The target is the tRNA threonylcarbamoyladenosine biosynthesis protein TsaE from Cytomitobacter.

Target sequence: MLFYIDQVKQLAKRVSEIVKHGDVITLDGELGAGKSTFSKFLIEALGFDYIGSPTFSKIITYESPKHCLWHCDLYQMGDQSNQKHTVINSKQNTFNQLNEYIYDSESGILIVEWACKYPNLKLLEDIIEIKIEHYSENQRKISITKHGRFNYITI

Starting minibinder sequence: SITNSRTRARLVARYREDGREVRVLQVARTWTQDGRPRRLAIDFIFQRDDAGDMRLVESITTLN

Folding the sequences together gives this model.
């Protein structure tokens, strides 16, 4: 579907109204397609001051009395060669036995750019997938795929 | 049949390794399938670099 920039902002506002503590939103699209613009609108609609893009595999944390939000970019040189897959065993759950560290079980909203680099994210089922394509200077082609509980929510 | 599906993003660990802060962000789905509990988790492991940025160094997918 084609969206003008004002409509992109309205879409981000609608997404902000339906996401809850612990939810995951994925954003995919080519470099320069508008992922950061959508992220900015969404983060601002959730009540935060947008800090910037977490390019090159960074994570940016936003905190308020009501919400914790993580904005991360999974891009590592445009391929998936650094991705690992492991079947769980008791040893994978033992990272909390390494060194002295504090468990932090804080739930939050996760915004993930370049999620296509990690296809296992699609196995999670309760996510909103947003794909953004450049169409023209002032229009974007945006597709939304709803999973799990989001299938029963109008966007 | 699948019931009780829930996905949650959480910061599940914060510790230091070789003097560097490490954070583990987990996205996990839990559900019941044919009466049995099931879980899929993806751990994204970030480490603070010399410039002060938390950068992804590893991801681990675990399925039970």
């Amino acid at each position: 579907m084609l969206f003008y920039i004002d409509q992109v902002k309205q879409l981000a506002k609608r997404v902000s109204e339906i996401v809850k503590h612990g939810d995951v939103i994925t954003l995919d699209g080519e470099l320069g397609a508008g992922k950061s613009t959508f992220s900015k609108f969404l983060i601002e609609a959730l009540g935060f001051d947008y800090i910037g893009s977490p390019t090159f595999s960074k994570i940016i944390t936003y905190e308020s009395p009501k919400h914790c939000l993580w904005h991360c970019d999974l891009y590592q040189m445009g391929d998936q060669s650094n991705q690992k897959h492991t079947v769980i065993n008791s040893k994978q759950n033992t990272f909390n036995q390494l060194n002295e560290y504090i468990y932090d079980s804080e739930s939050g909203i996760l915004i993930v750019e370049w999620a296509c680099k990690y296809p296992n994210l699609k196995l999670l089922e309760d996510i909103i997938e947003i794909k953004i394509e450049h169409y023209s200077e002032n229009q974007r082609k945006i597709s939304i795929t709803k999973h799990g509980r989001f299938n029963y929510i109008t966007i | 049949s699948i019931t009780n599906s829930r996905t949650r993003a959480r910061l599940v660990a914060r510790y230091r390794e070789d003097g560097r802060e490490v954070r583990v962000l987990q996205v996990a789905r839990t559900w019941t399938q044919d009466g049995r509990p099931r879980r899929l988790a993806i751990d994204f492991i970030f480490q603070r670099d010399d410039a002060g940025d938390m950068r992804l160094v590893e991801s681990i997918t675990t399925l039970n």

Every structure and every effect on binding described here comes from computer prediction rather than measurement.

## Round 1: A9L

The binder substitution A9L is worth a look, because it is predicted to impair binding severely. In the starting design, A9 sits on the binder's first strand, makes backbone hydrogen bonds with target G22 and G108, and rests against target W70 and L110. With leucine there, the binder can no longer be placed reliably on the target. A plausible reading is that the backbones lie too close to admit a bigger side chain. The starting sequence remains the working design.

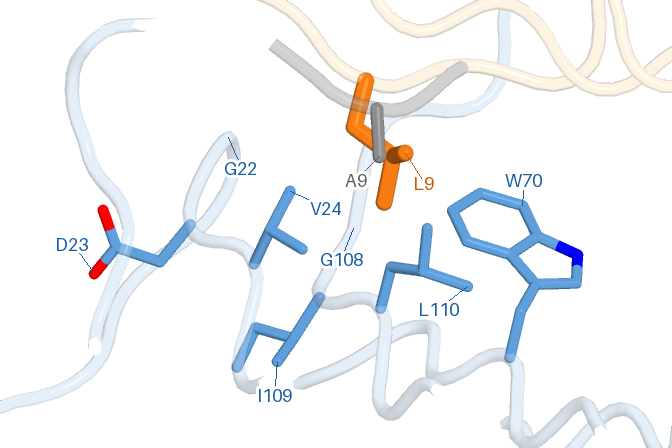
A9L near target G22, W70, G108 and L110, with the old side chain in gray, the new one in orange and target residues in blue. Here and below, any dashes link polar atoms that lie close in one sampled model; the description keeps to bonds found in a majority of the models.

## Round 2: A13I and T62E

Looking at A13I with T62E, the predicted binding verdict is neutral. Position 13, on the first strand, only grazes the target around Y101, whether it holds alanine or isoleucine. On the fourth strand, T62 brushes target T86, V87 and I88, while the longer glutamate lies against target S90. Elsewhere, binder S5 gains a hydrogen bond to target E125 and binder A9 loses its backbone bond to target G22, so gains and losses may cancel. Neither substitution is kept.

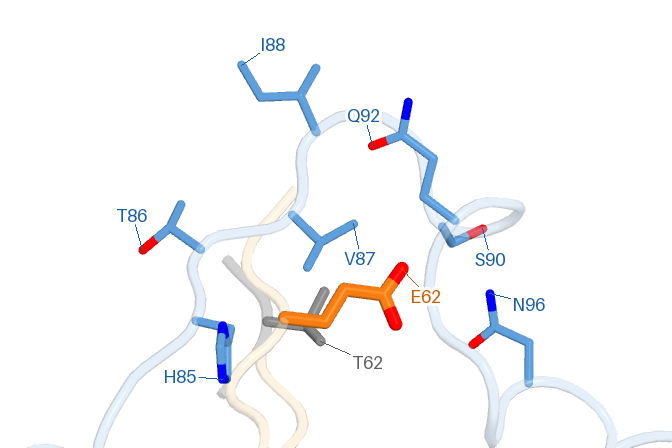
T62E beside target T86, V87, I88 and S90.

## Round 3: A28S and L63E

Taken as a pair, A28S and L63E appear to favor binding in the prediction. Position 28, on the second strand, has only marginal contact with target L124 before and after. On the fourth strand, E63 keeps the backbone hydrogen bond that leucine makes with target I88. It also pairs with the backbone of target T86, hydrogen-bonds to target H85 and packs against target V87.

The pairing spreads along the strand: binder S59 now bonds to the backbone of target N82 and K84, and binder T61 to that of K84. This longer pairing may explain the gain, although neither substitution is tested alone. Both enter the working design.

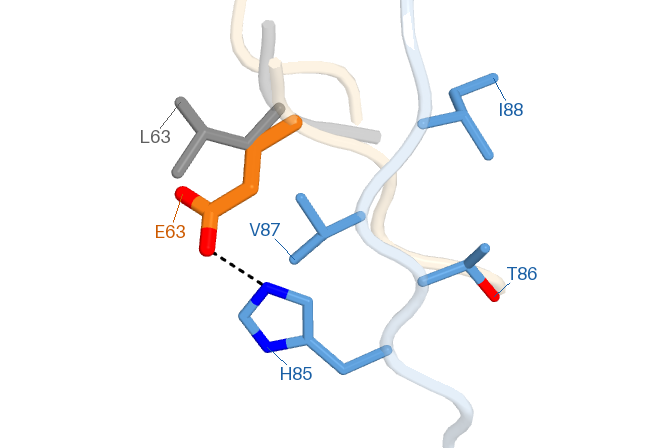
L63E alongside target H85, T86, V87 and I88.

## Round 4: A9L and V57L

Adding A9L and V57L to the binder is expected to make binding much weaker. Beforehand, A9 is tucked against target W70 and L110, while V57 on the fourth strand hardly reaches target N82. Afterward, the complex is too uncertain for contacts to be read. A9L alone has the same effect in round 1, so it is the likely cause, and we learn little about V57L. Both are dropped.

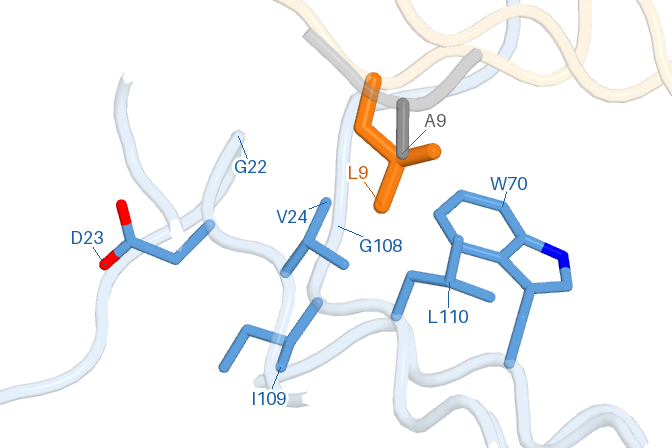
A9L among target G22, V24, W70, G108 and L110.

## Round 5: S59R

Due to S59R, the modelled interaction is undermined. S59, on the fourth strand, pairs with the backbone of target N82 and K84 and touches target Y118. Arginine stays against Y118 and hydrogen-bonds to it and to target Q76, but the backbone pairing at this position disappears, as does the packing of binder E63 against target V87. The new bonds apparently do not repay the cost of fitting a long, charged side chain here. The working design keeps serine.

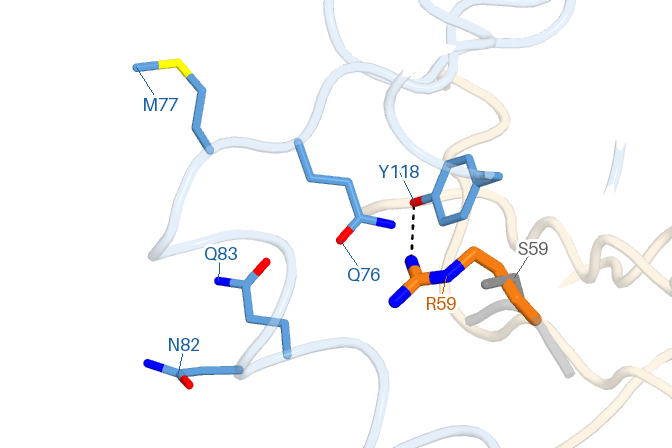
S59R with target Q76, M77, N82 and Y118.

## Round 6: F44Y

For F44Y, the computed effect on binding is strongly unfavorable. F44 projects from the third strand into a hydrophobic patch formed by target L74, Y118 and L121. Tyrosine holds on to L74 and Y118 but loses L121. Its only addition is a hydroxyl, and burying a polar group among nonpolar side chains is usually costly, which may be the problem here. A new salt bridge between binder D53 and target K58 does not rescue the design, and F44 stays.

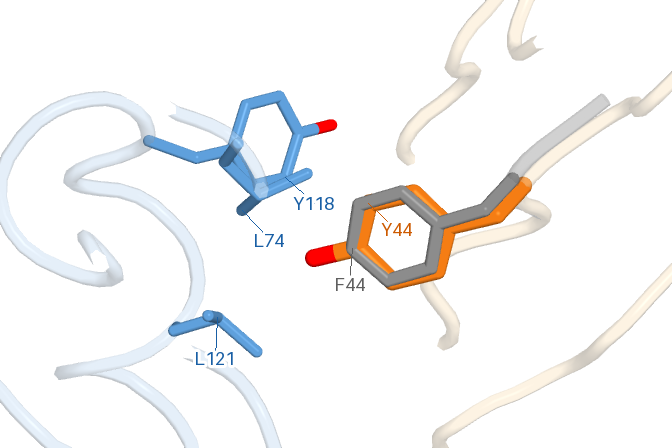
F44Y facing target L74, Y118 and L121.

## Round 7: A13L and F44Y

The pairing of A13L with F44Y deserves a look, because it is predicted to impair binding greatly. In the working design, A13 contacts target F95 and F44 sits among target L74, Y118 and L121. With both replaced, no dependable bound arrangement emerges. F44Y is already very damaging alone, so the part played by A13L is unclear, beyond its failure to compensate. Neither is carried forward.

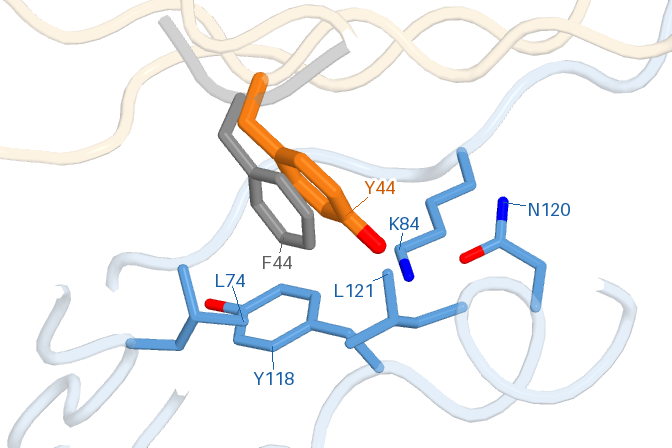
F44Y surrounded by target L74, K84, Y118, N120 and L121.

## Round 8: R23K

Looking at R23K, the computed verdict on binding is neutral. R23, on the second strand, hydrogen-bonds to target T61. Lysine keeps the positive charge but is shorter, and it only skims that threonine. Losing the bond makes little difference, which suggests that it contributes little, as is common when water can serve as an alternative partner. The working design retains R23.

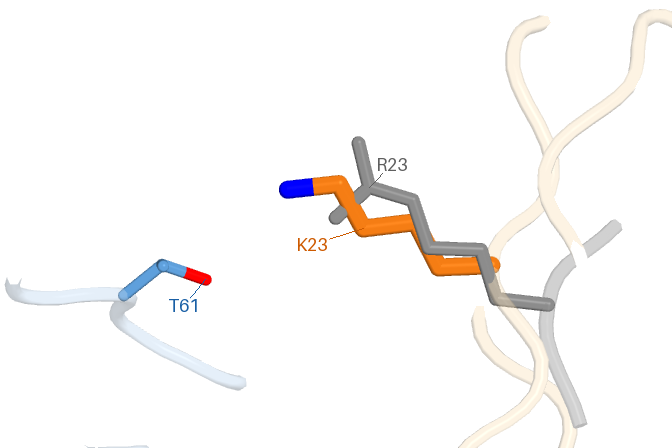
R23K next to target T61.

## Round 9: T7H and R29N

Taken together, T7H and R29N appear to disfavor binding sharply in the prediction. The original residues approach the same target loop from neighboring strands. T7 lies against target L124 and hydrogen-bonds to the backbone of target E125, while R29 runs along both residues. The altered binder has no trustworthy placement on the target. Histidine may crowd the loop, or asparagine may be too short to cover it, but this round cannot separate the two. Both are discarded.

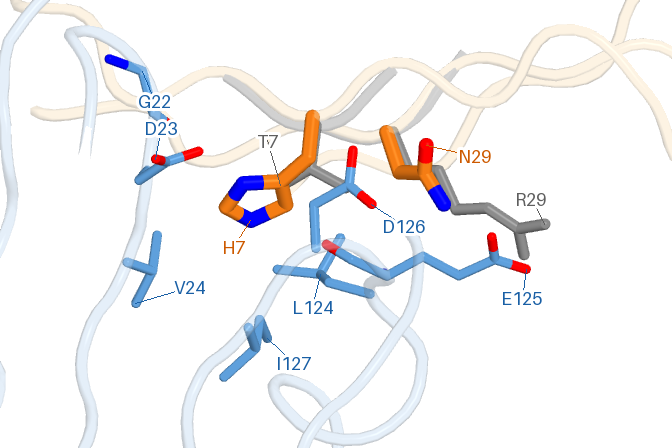
T7H and R29N near target V24, L124, E125 and D126.

## Round 10: F44L

Introducing F44L into the binder is predicted to make binding weaker. Whereas phenylalanine reaches target L74, Y118 and L121, leucine makes no consistent contact with the target. Hydrophobic character alone therefore seems insufficient. Read with round 6, this suggests that the patch needs the reach of an aromatic ring, and that it copes better with being underfilled than with receiving a hydroxyl. F44 is retained.

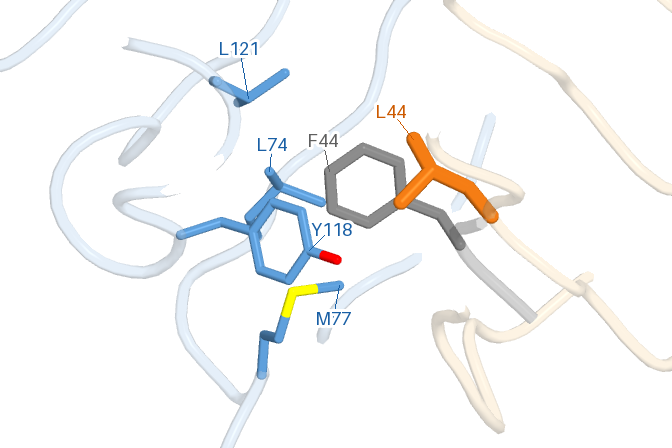
F44L with target L74, M77, Y118 and L121.

## Round 11: R29Y

With R29Y, the predicted interaction is undermined. At this second-strand position, arginine and tyrosine both lie against target L124 and E125, so the contacts do not explain the loss. One possibility is that arginine's positive charge suits the acidic E125 and D126 of this target loop, even without a defined salt bridge. The working design keeps R29.

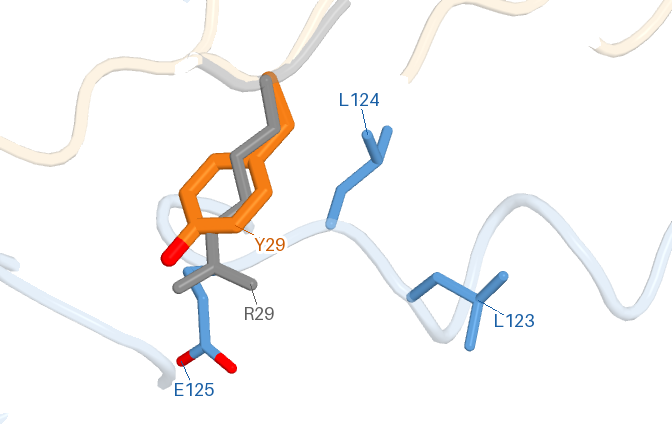
R29Y beside target L123, L124 and E125.

## Round 12: A9Y

The predicted effect of A9Y on binding is highly unfavorable. Alanine fits against target W70 and L110 while its backbone bonds to target G22 and G108. Tyrosine, like leucine before it, leaves the binder without a credible position on the target. An aromatic ring does no better than a branched aliphatic chain, which supports the idea that space is tight here. The substitution is rejected.

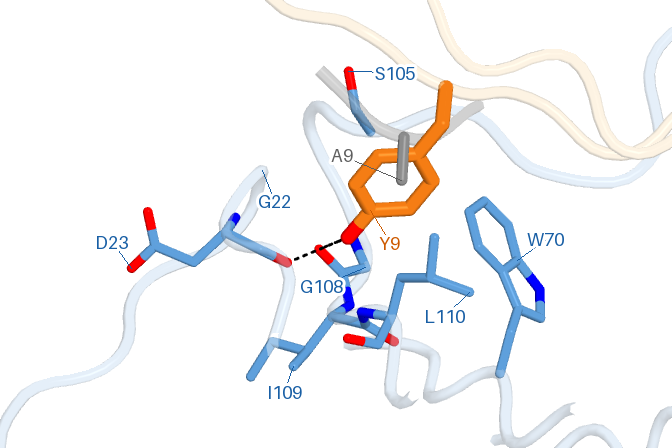
A9Y among target G22, W70, S105, G108 and L110.

## Round 13: R8K

R8K is worth a look, because it leaves predicted binding essentially where it is. In the working design, R8 on the first strand makes only glancing contact with target G22 and S107. Lysine preserves the charge and forms a hydrogen bond to S107. This mirrors round 8: gaining an isolated polar contact can matter as little as losing one. R8 stays in place.

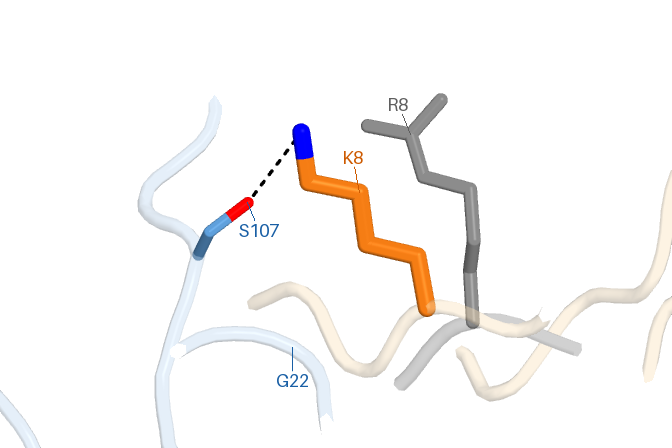
R8K near target G22 and S107.

## Round 14: R8W and L56S

Looking at R8W with L56S, the modelled binding verdict is unfavorable. Tryptophan covers target H21, G22 and S107, a surface that arginine scarcely meets. On the fourth strand, S56 preserves leucine's backbone bond with target S57 and now touches target M77, as do binder F44 and F46.

Further along, however, binder S59 loses its backbone pairing with target N82 and K84 and its contact with target Y118. That loss may outweigh the added packing, though it cannot be assigned to either substitution. The working design is unchanged.

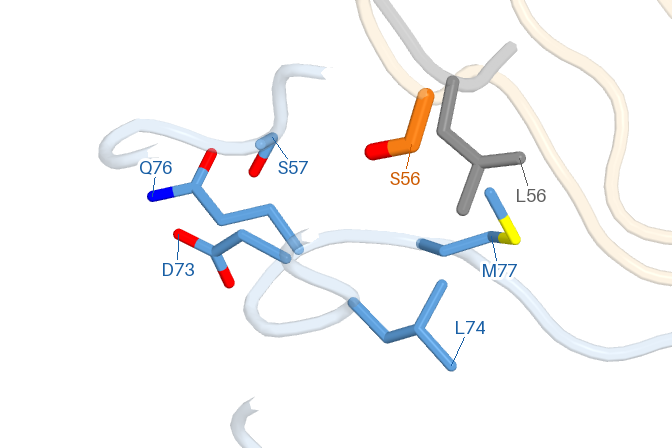
L56S with target S57, L74, Q76 and M77.

## Round 15: A9S

Taken on its own, A9S appears to disfavor predicted binding strongly. Serine keeps the backbone bonds to target G22 and G108, still touches target W70, and adds a hydrogen bond to the G22 backbone. The contact with target L110 is lost, a small change for so large an effect. Together with leucine and tyrosine, serine points to a site that tolerates neither extra bulk nor polarity. A9 remains.

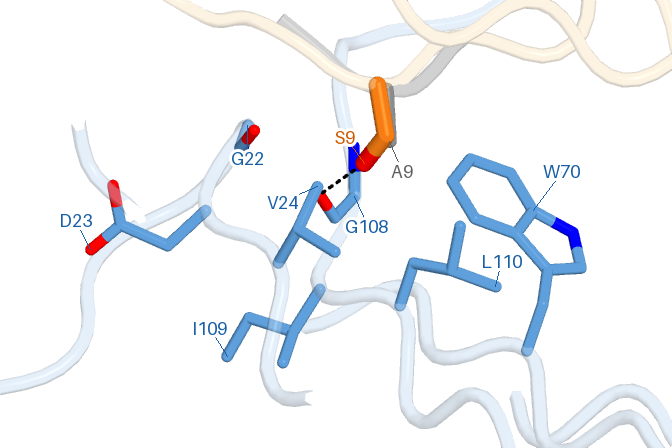
A9S beside target G22, W70, G108 and L110.

## Round 16: L11M

Adding L11M to the binder is expected to leave binding about the same. L11, on the first strand, leans on target W70, and methionine does likewise. The tryptophan seems to accept either of these similarly sized nonpolar side chains. Elsewhere, binder E63 loses its backbone bond with target T86, while the close approach between the positive charges of binder R55 and target K58 is relieved. The working design keeps leucine.

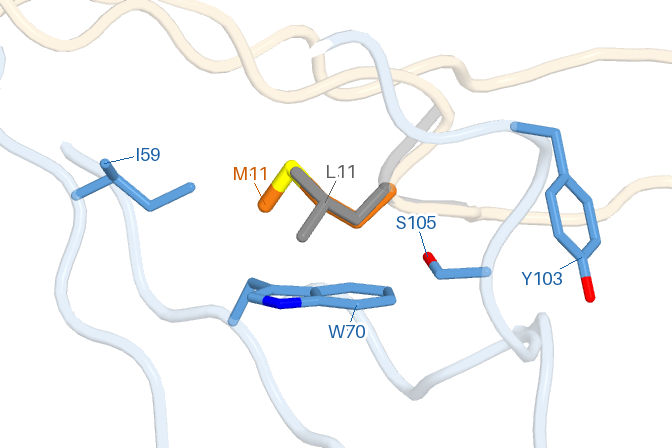
L11M with target I59, W70, Y103 and S105.

## Round 17: S59A

Due to S59A, the computed interaction is reinforced. Alanine retains serine's backbone pairing with target N82 and K84 and its contact with target Y118, and it also packs against target M77. Removing the hydroxyl probably suits the largely nonpolar surface of these two side chains. Other contacts appear as well, including a salt bridge from binder D53 to target K58. S59A joins the working design.

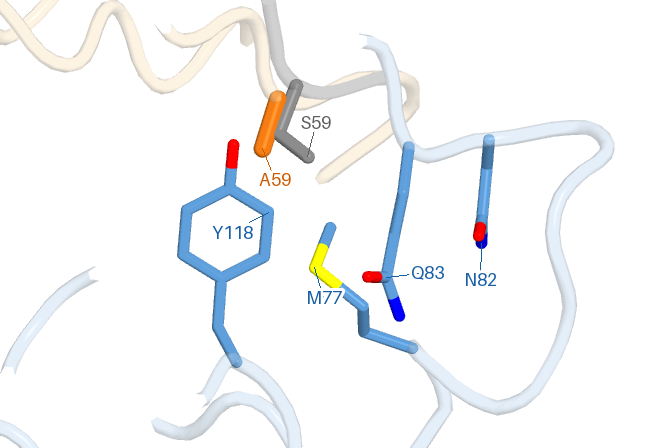
S59A near target M77, N82 and Y118.

## Round 18: A59L

For A59L, the predicted effect on binding is favorable. Leucine keeps alanine's contacts with target M77 and Y118 and extends to target L74, although the backbone bonds to target N82 and K84 are lost. Meanwhile, binder F44 leaves L74 and settles against target C72, L110 and V112, and binder A9 gives up its packing against target G22 and L110. L59 and F44 seem to fill the hydrophobic surface more completely between them, enough to outweigh these losses. A59L is kept.

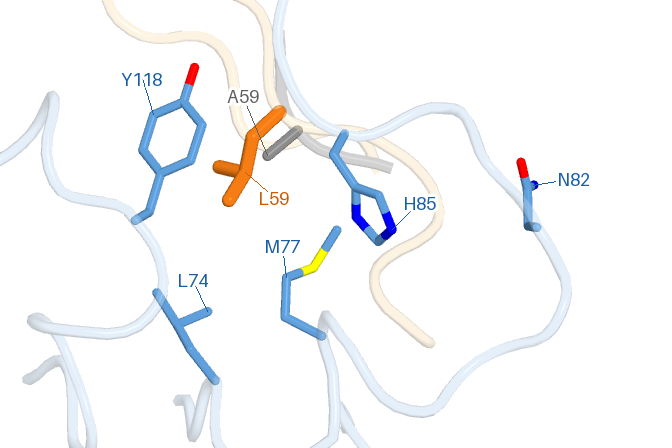
A59L among target L74, M77, N82 and Y118.

## The resulting design

The best design overall carries A28S, S59L and L63E, and its predicted binding is far better than that of the starting design.

Final sequence: SITNSRTRARLVARYREDGREVRVLQVSRTWTQDGRPRRLAIDFIFQRDDAGDMRLVELITTEN

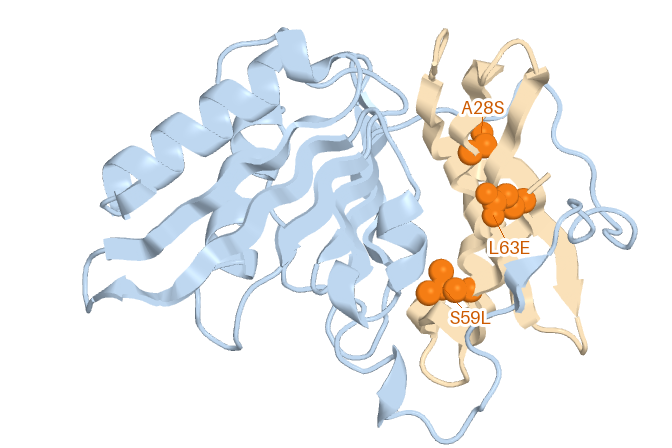
The whole final complex, with the target in pale blue, the binder in pale orange and the side chains that differ from the start as orange spheres.

## What TsaE wants from a binder

The predictions favor a sheet that lays nonpolar side chains across the target's hydrophobic surface. Binder position 44 does best with phenylalanine, which finally contacts target C72, L110, V112 and L121. Position 59, facing target L74, M77 and Y118, prefers leucine to alanine, alanine to serine, and serine to arginine. Position 11 accepts leucine or methionine against target W70. Binder L25, V27, I42 and F46 extend this nonpolar face, though no substitution tests them.

Backbone hydrogen bonds hold the first and fourth strands to the target, through binder A9, L11, M54, L56 and T61. Of the residues tried at position 9, only the small, nonpolar alanine is tolerated. Beside target L124 and E125, the predictions favor keeping binder R29 and, less certainly, T7. Binder S28 and E63 help as a pair, but neither is a prominent contact in the final complex, so their separate roles remain open.

The changes to avoid, according to the predictions, are bulk or a hydroxyl at binder position 9, tyrosine or the shorter leucine at 44, tyrosine at 29 and arginine at 59. Exchanging arginine for lysine at 8 or 23 makes little difference. Overall, the modelled target rewards well-fitted nonpolar packing more reliably than an extra side-chain hydrogen bond.